# Substitutions in an antibody Fv against a deazaflavin-dependent oxidoreductase

The target was a bacterial deazaflavin-dependent oxidoreductase of the nitroreductase family.

Target sequence: MPEGSPGDQFLYLTTTGRKTGRPREIEIWFVASGGRYYVLAEHFHAAQWVKNLVRNPRVRVRVGGRTFGASARPLDPARDADAWQTAQRLAREKYGWGDGLPVELILDEASSGGGP

Starting Fv, with the heavy chain (HC) and light chain (LC) each numbered sequentially: VH: EVQLQESGPSLVKPSQTLSLTCSVTGDSVTSNKGSWIRKFPGNKLEYMGYIDRDGDTYYHPSLKSRISITRDTSKNQYYLQLNSVTTEDTATYYCASFTGAVWGAGTTVTVSS VL: DIVLTQSPATLSVTPGDSVSLSCRASQSVVNNLHWYQQKSHESPRLLIKYTNELLSGIPSRFSGSGSGTDFTLSINSVETEDFGMYFCQQTVTGSRTFGGGTKLEIK

The predicted pose of the binder on its target:
Amino acid sequence: MPEGSPGDQFLYLTTTGRKTGRPREIEIWFVASGGRYYVLAEHFHAAQWVKNLVRNPRVRVRVGGRTFGASARPLDPARDADAWQTAQRLAREKYGWGDGLPVELILDEASSGGGP
Amino acid sequence: EVQLQESGPSLVKPSQTLSLTCSVTGDSVTSNKGSWIRKFPGNKLEYMGYIDRDGDTYYHPSLKSRISITRDTSKNQYYLQLNSVTTEDTATYYCASFTGAVWGAGTTVTVSS
Amino acid sequence: DIVLTQSPATLSVTPGDSVSLSCRASQSVVNNLHWYQQKSHESPRLLIKYTNELLSGIPSRFSGSGSGTDFTLSINSVETEDFGMYFCQQTVTGSRTFGGGTKLEIK
């Protein structure tokens, strides 16, 4: 997958502002597992970007200098226990912190013919 | 070695604001996250909230309308402010690292008229 | 908010006994369940993080197990220094809720 490497330090996540409809970009730590990306919300569902993506799960992801459309979903402790535990462990190993709400990012397939 | 120490009044009157200080040595408040926890009579613990490395906060929903957690990076201190206290706020107040690995000694606050 | 129910409320034992303390969560907490000890006139002390990861300096007679909603703290051969309060805490939500505690006391 040419989406950026696990060694990159930051991912840039753009959500749609749930009140304004405008793009909101944040710089955030991330981990990769099982062909998916995970970002962790320190403030859980109180985070504005989490509220945005719950309202509109279509997001943009910029990582490794490349930009992708993606679907975003906060993990559920009951249904997603394995992915939750894995994302937190990988974040702890990579950054020394993994105690947040994992949000799953599934990147759209790259288009070979698409322009910017 | 990281150490935390709470300070502030031991007696506060109902309807007043409780203000406590957590002094940190051996590490910086800008590189860590700080928490406030209290223990009620009867040995019940309540996680009140925390402040992260960027100065952003999370508060327990039951306290959100009257709690404030702040810091002063030049003094290397965290602060707790709890407005409009009642006798139900009588407790021992602790500051702790976010992970819970390091705790202050605690300070007992009585709310009484 | 997630409720953590600890049982029993009080457990009376003789030094040398082995004991198990229960923590049940109202919703899954994955493995984000931590155990604290608090002796009289002391601050809480973190014993175990993430269900079964013993902190440095904690005696090996302490262990943790469980997943999801059911968790156990075990003390193999209780020593006199172990008497006190034990609390579980969940960290899958920002509320970071504690259980009501179990008092371990001498019989």
């Amino acid at each position: 997958m040419p989406e950026g490497s696990p060694g990159d330090q930051f991912l840039y996540l753009t959500t749609t502002g749930r009140k304004t409809g405008r793009p909101r970009e944040i710089e955030i730590w991330f981990v990769a597992s099982g062909g998916r990306y995970y970002v962790l919300a320190e403030h859980f569902h109180a985070a504005q970007w989490v509220k945005n993506l719950v309202r509109n799960p279509r997001v943009r992801v910029r990582v490794g200098g490349r930009t992708f459309g993606a679907s975003a979903r906060p993990l559920d402790p009951a249904r997603d226990a394995d992915a939750w535990q894995t994302a937190q462990r990988l974040a702890r190993e990579k950054y020394g912190w993994g105690d947040g709400l994992p949000v799953e990012l599934i990147l759209d397939e790259a288009s070979s013919g698409g322009g910017p | 070695e990281v150490q935390l120490q709470e300070s502030g009044p031991s007696l506060v009157k109902p309807s007043q604001t409780l203000s406590l200080t957590c002094s940190v040595t051996g590490d910086s408040v800008t590189s860590n996250k700080g928490s406030w926890i209290r223990k009620f009579p009867g040995n019940k613990l309540e996680y009140m909230g925390y402040i992260d490395r960027d100065g952003d906060t999370y508060y327990h929903p039951s306290l959100k309308s009257r709690i404030s957690i702040t810091r002063d990076t030049s003094k290397n201190q965290y602060y707790l402010q709890l407005n409009s206290v009642t006798t139900e706020d009588t407790a021992t107040y602790y500051c702790a690292s976010f992970t819970g690995a390091v705790w202050g000694a605690g300070t007992t606050v009585t709310v009484s008229s | 908010d997630i409720v953590l129910t600890q049982s029993p409320a009080t457990l009376s034992v003789t030094p040398g006994d082995s004991v198990s303390l229960s923590c049940r969560a109202s919703q899954s907490v994955v493995n984000n369940l931590h155990w604290y000890q608090q002796k009289s006139h002391e601050s809480p002390r973190l014993l175990i993080k993430y269900t079964n990861e013993l902190l440095s300096g904690i005696p090996s007679r302490f262990s943790g197990s469980g997943s999801g909603t059911d968790f156990t703290l075990s003390i193999n051969s209780v020593e006199t220094e172990d008497f006190g309060m034990y609390f579980c805490q969940q960290t899958v939500t920002g509320s970071r809720t504690f259980g009501g505690g179990t008092k371990l006391e001498i019989k």

All structures and changes in binding described here were computed, and none was measured.

## 1. HC Y58V

The substitution HC Y58V, in CDR-H2, was predicted to be harmless but brought no gain. HC Tyr58 had rested against target Ala46, whereas the shorter valine met target His43 in the same loop. One modest contact apparently stood in for another, and the starting design remained the baseline.

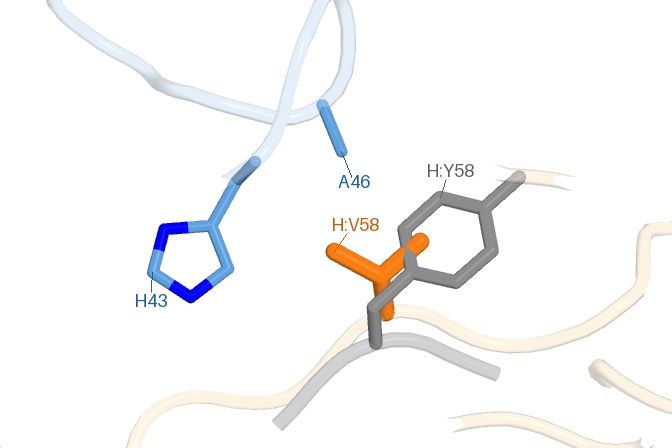
HC Y58V beside target His43 and Ala46, with the old side chain in gray, the new one in orange and target residues in blue. Dashes in these pictures mark polar contacts in a single prediction; the description keeps to bonds found in a majority of the models.

## 2. LC V92I and LC T93V

Together, LC V92I and LC T93V in CDR-L3 were predicted to be very harmful. LC Ile92 still lay against target Pro77 and Trp84, and LC Val93, like the threonine before it, only grazed target Phe44.

Nearby, however, LC Asn32 lost its hydrogen bond to target Trp84, and LC Ser28 parted from target Ala78. A new salt bridge between LC Glu53 and target Arg92 did not compensate. The pair may have disturbed the seating of CDR-L1, although this candidate could not apportion the blame. Neither substitution was kept.

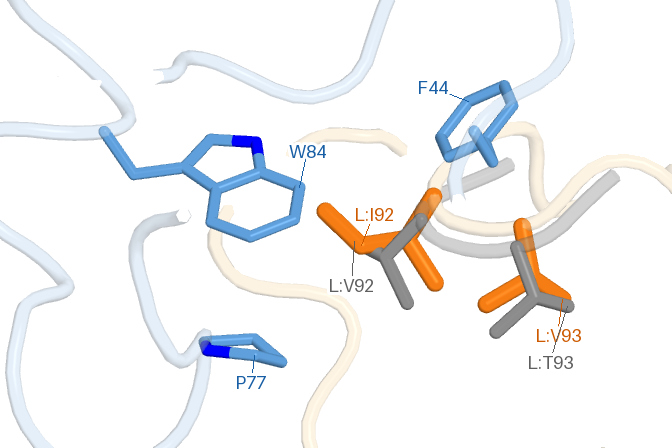
LC V92I and LC T93V with target Phe44, Pro77 and Trp84.

## 3. HC Y58D

For HC Y58D, the predicted effect was neutral. Aspartate gave up the tyrosine's packing against target Ala46 and only brushed that residue and target His43. Since a short, charged side chain served about as well, the tyrosine ring had probably contributed little. The baseline was unchanged.

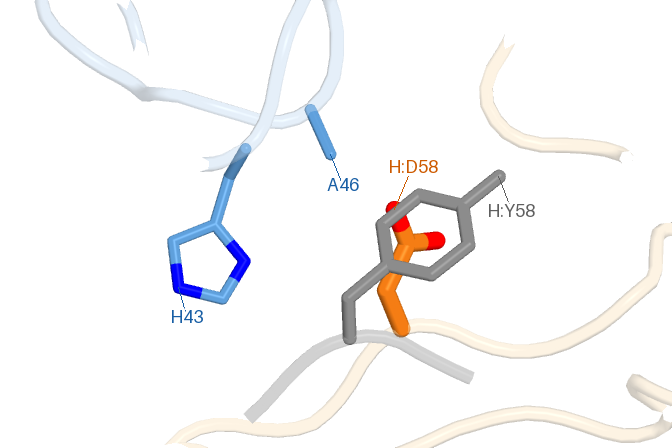
HC Y58D with target His43 and Ala46.

## 4. HC Y58W

HC Y58W was predicted to be helpful and entered the baseline. The side chain's contact shifted from target Ala46 to target His43. Valine had also reached that histidine without benefit, so the change of partner was not a sufficient explanation. The broad indole plausibly offered the imidazole ring a better surface than a small aliphatic group could.

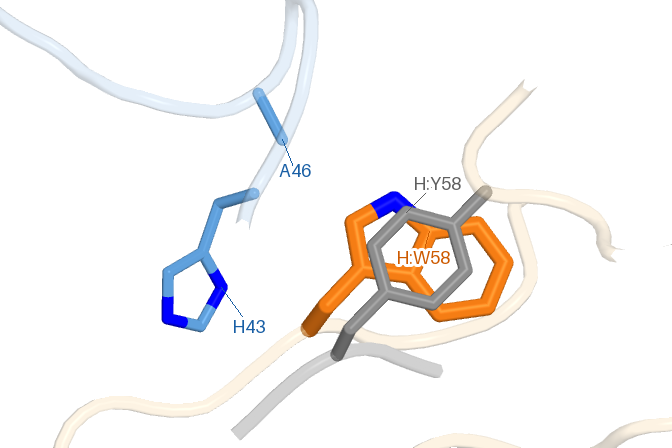
HC Y58W with target His43 and Ala46.

## 5. LC V30G

The candidate carrying LC V30G, a substitution predicted to be severely harmful, was set aside. LC Val30, in CDR-L1, had nestled among target Pro77 and the helical target residues Ala81, Trp84 and Gln85. With glycine, the complex could not be modelled reliably, so the new contacts were unknown. Removing the side chain presumably emptied a largely nonpolar niche and may also have loosened the loop.

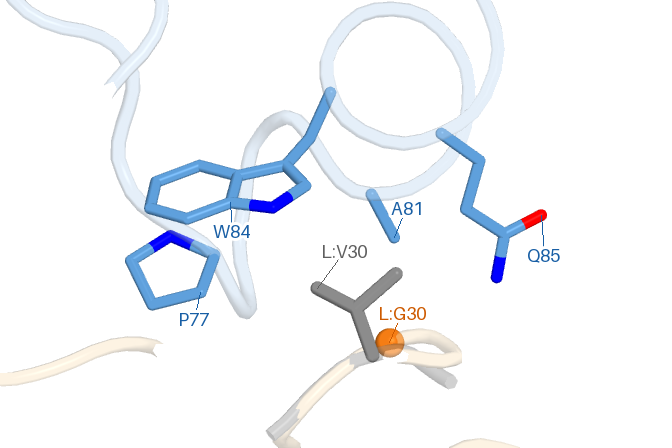
LC V30G with target Pro77, Ala81, Trp84 and Gln85.

## 6. LC V92I

Made alone, LC V92I was predicted to be harmful. Isoleucine preserved the valine's contacts with target Pro77 and Trp84, but the hydrogen bond from LC Asn32 to target Trp84 disappeared again. That loss therefore did not require LC T93V. An extra methylene group seemed enough to disturb a neighbouring polar interaction, and the baseline kept its valine.

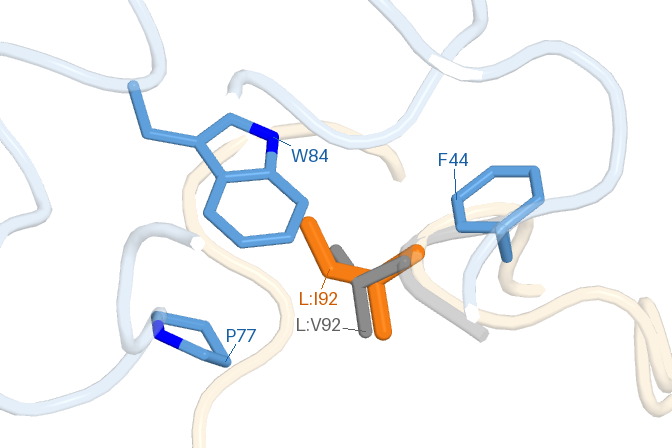
LC V92I with target Phe44, Pro77 and Trp84.

## 7. HC T57G

A helpful effect was predicted for HC T57G, in CDR-H2. The threonine had only skimmed target His43, and glycine made no persistent contact. Its neighbours gained instead: HC Asp52 settled against target His43, while HC Trp58 formed a hydrogen bond to that histidine and reached target Ala46.

Glycine permits backbone conformations that a β-branched residue resists, which may have let the loop fit more closely. The baseline now carried HC T57G and HC Y58W.

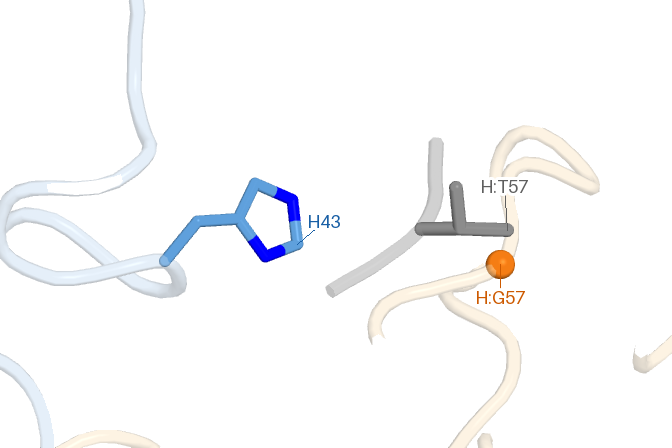
HC T57G with target His43.

## 8. LC G94N

LC G94N, in CDR-L3, was predicted to be harmless, though no improvement. Glycine had lain at the edge of target Phe44. Asparagine came within reach of target Glu42, His43, Phe44 and Ala46 but engaged none firmly. Such glancing contacts apparently added little, and the baseline stood.

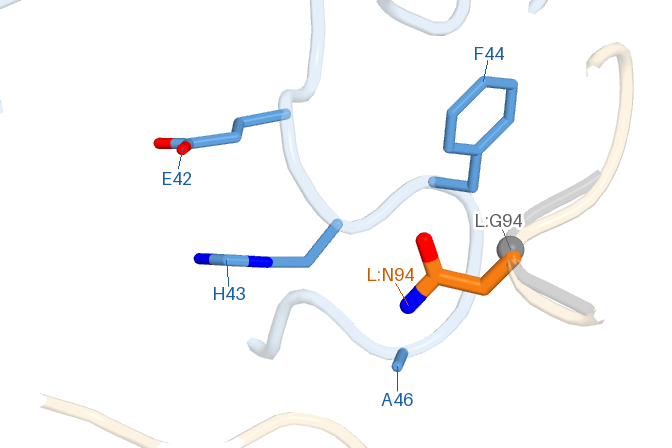
LC G94N with target Glu42, His43, Phe44 and Ala46.

## 9. HC D52E

In CDR-H2, HC D52E was predicted to be very harmful. Glutamate retained the aspartate's hydrogen bond and packing with target His43, but HC Trp58 lost both kinds of contact with that residue, and LC Ser28 no longer rested against target Pro77.

HC Arg53 gained a salt bridge to target Glu42 and LC Tyr50 gained packing with target Asp99, yet neither rescued the candidate. With the charge conserved, the likely cause was the longer side chain shifting the partners against each other. Aspartate was retained.

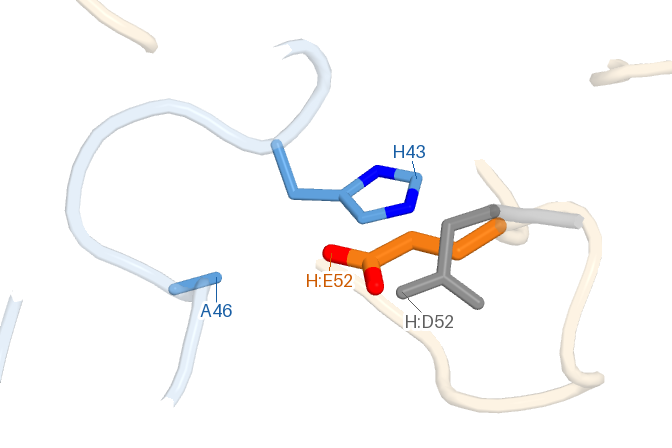
HC D52E with target His43 and Ala46, the old binder superimposed on the new pose.

## 10. LC V30H

The prediction for LC V30H was strongly harmful, and the baseline did not change. No dependable arrangement of the complex emerged. Histidine is larger and more polar than valine, and it probably fitted poorly into the space bounded by target Pro77, Ala81, Trp84 and Gln85.

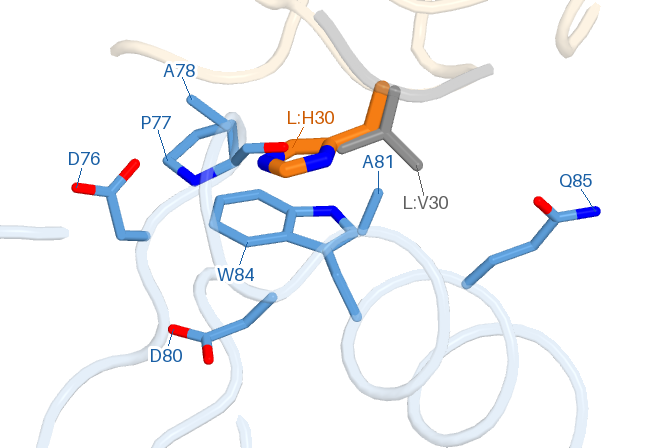
LC V30H superimposed on the earlier design's pose, with target Asp76, Pro77, Ala78, Asp80, Ala81, Trp84 and Gln85.

## 11. LC N31L

LC N31L, in CDR-L1, was predicted to be highly harmful and was not kept. Leucine lay against target Gln85, as asparagine had. On either side, however, LC Ser28 lost its packing with target Pro77 and LC Asn32 its hydrogen bond to target Trp84. The small amide may have suited the polar glutamine better, or helped to maintain the shape of its own loop.

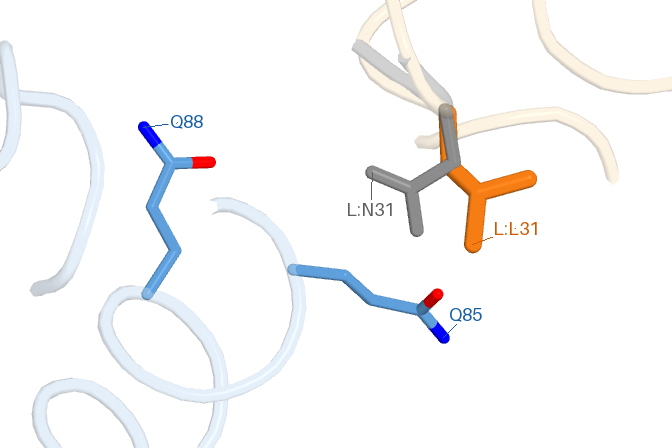
LC N31L with target Gln85 and Gln88.

## 12. LC V30S

A very harmful effect was predicted for LC V30S. Serine stayed in contact with target Pro77, Ala81 and Trp84, and formed hydrogen bonds to target Gln85 and the backbone of target Ala81. Across the interface, HC Asp52 moved its packing from target His43 to Glu42, and HC Phe98 met target Asp99. HC Trp58 lost its hydrogen bond to target His43 and its contact with target Ala46.

A buried hydroxyl must shed its water, so the new hydrogen bonds may not have repaid the loss of valine's nonpolar surface. Taken with glycine and histidine, serine suggested that both size and hydrophobicity mattered here. Valine stayed in the baseline.

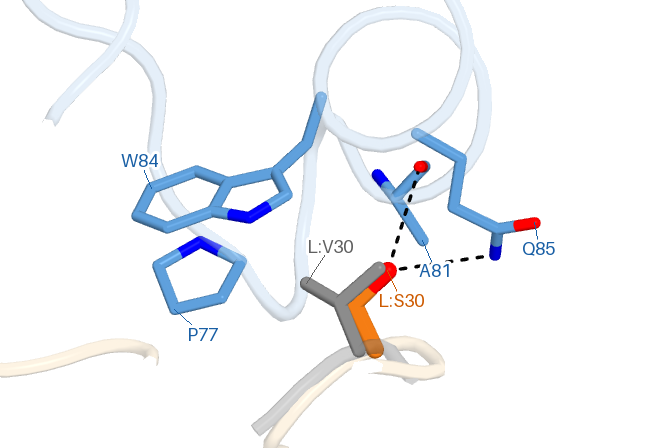
LC V30S with target Pro77, Ala81, Trp84 and Gln85.

## 13. HC W58L and LC N32L

Combining HC W58L with LC N32L was predicted to be severely harmful, and the candidate yielded no trustworthy model of the complex. Leucine side chains could reproduce neither the hydrogen bond from HC Trp58 to target His43 nor those from LC Asn32 to target Trp84 and Gln88. Either substitution, or both, could have been responsible, and neither was carried forward.

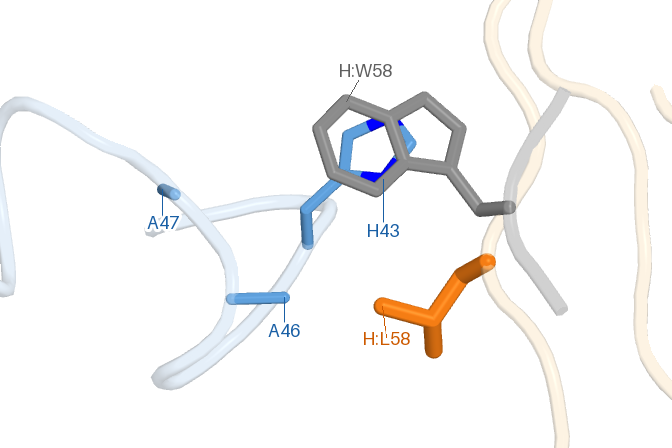
HC W58L with target His43, Ala46 and Ala47.

## 14. HC D52Q

HC D52Q was predicted to be very harmful. Glutamine kept the hydrogen bond and packing with target His43, but HC Trp58 lost its hold on target His43 and Ala46.

In the starting design, HC Asp52 had sat near the like-charged target Glu42, so removing its charge might have seemed attractive. Yet glutamine and glutamate both fared badly, which pointed to their shared extra length as the problem. The baseline kept aspartate.

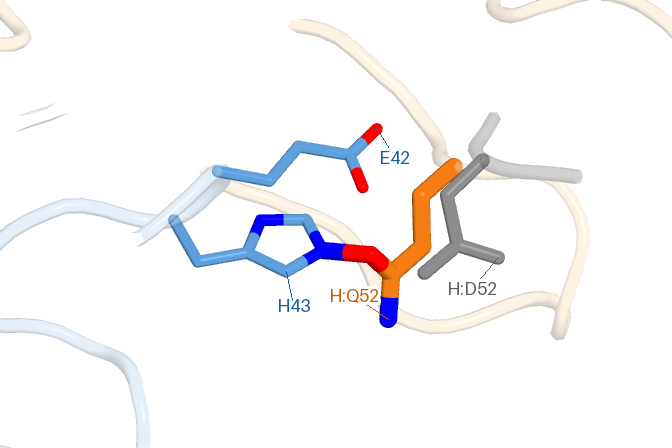
HC D52Q with target Glu42 and His43.

## 15. HC F98R and LC G94N

The pairing of HC F98R with LC G94N was predicted to be helpful, and both joined the baseline. At HC position 98, in CDR-H3, neither phenylalanine nor arginine touched the target consistently. LC Asn94, however, now formed a hydrogen bond to the backbone of target His43 and lay against target Phe44, which glycine had only grazed. Meanwhile, HC Trp58 lost its contacts with target His43 and Ala46.

LC G94N alone had been neutral on the same baseline, so the arginine appeared to matter, perhaps by indirectly changing how the loops met the target. It was never tried alone, and the contacts did not reveal its role.

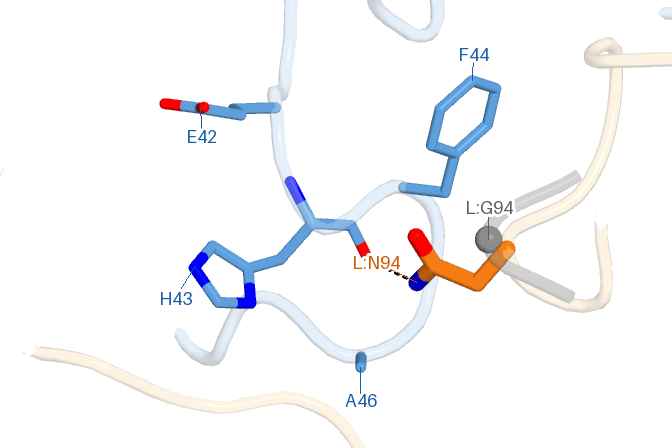
LC G94N with target Glu42, His43, Phe44 and Ala46.

## The final design and the target's preferences

The best design carried HC T57G, HC Y58W, HC F98R and LC G94N. It was predicted to be a large improvement on the starting Fv, and its interface was modelled with confidence.

Final sequences: VH: EVQLQESGPSLVKPSQTLSLTCSVTGDSVTSNKGSWIRKFPGNKLEYMGYIDRDGDGWYHPSLKSRISITRDTSKNQYYLQLNSVTTEDTATYYCASRTGAVWGAGTTVTVSS VL: DIVLTQSPATLSVTPGDSVSLSCRASQSVVNNLHWYQQKSHESPRLLIKYTNELLSGIPSRFSGSGSGTDFTLSINSVETEDFGMYFCQQTVTNSRTFGGGTKLEIK

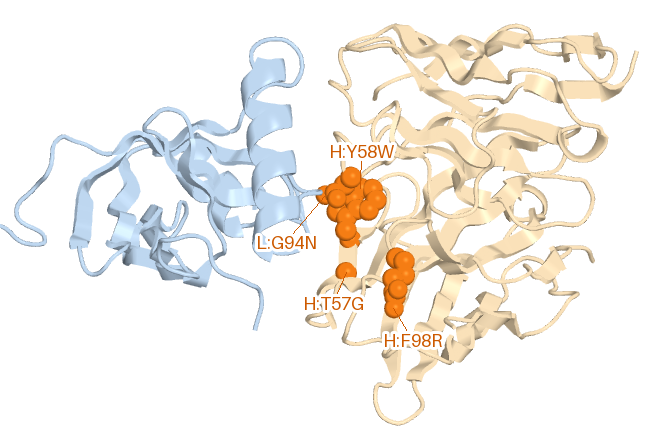
The final complex, with the target in pale blue, the binder in pale orange and side chains that differ from the start as orange spheres.

At target Pro77 and the following helix, the predictions favored the original light-chain residues. These were a compact, hydrophobic valine at LC positions 30 and 92, asparagine at LC 31 beside target Gln85, and LC Asn32 hydrogen-bonded to target Trp84 and Gln88. LC Ser28, bonded to the backbone of target Pro77, and LC Tyr50, engaging target Arg92 and Asp99, completed this side but were never varied.

At the target loop from Glu42 to Ala46, the predictions favored a short aspartate at HC 52 against target His43. Alongside it, the unvaried HC Tyr50 engaged the same histidine and HC Lys33 formed a salt bridge with target Glu42. Gains came from a flexible glycine at HC 57, a broad tryptophan at HC 58, and a hydrogen-bonding asparagine at LC 94 when paired with HC Arg98. The tryptophan's contacts did not persist, so its final contribution was uncertain.

The predictions disfavored lengthening HC 52 or LC 92, placing glycine or a polar residue at LC 30, and putting leucine at LC 31 or at LC 32 and HC 58 together. Several of these substitutions kept their own contacts while their neighbours lost theirs, and every candidate seen to lose the hydrogen bond between LC Asn32 and target Trp84 was predicted to fare worse.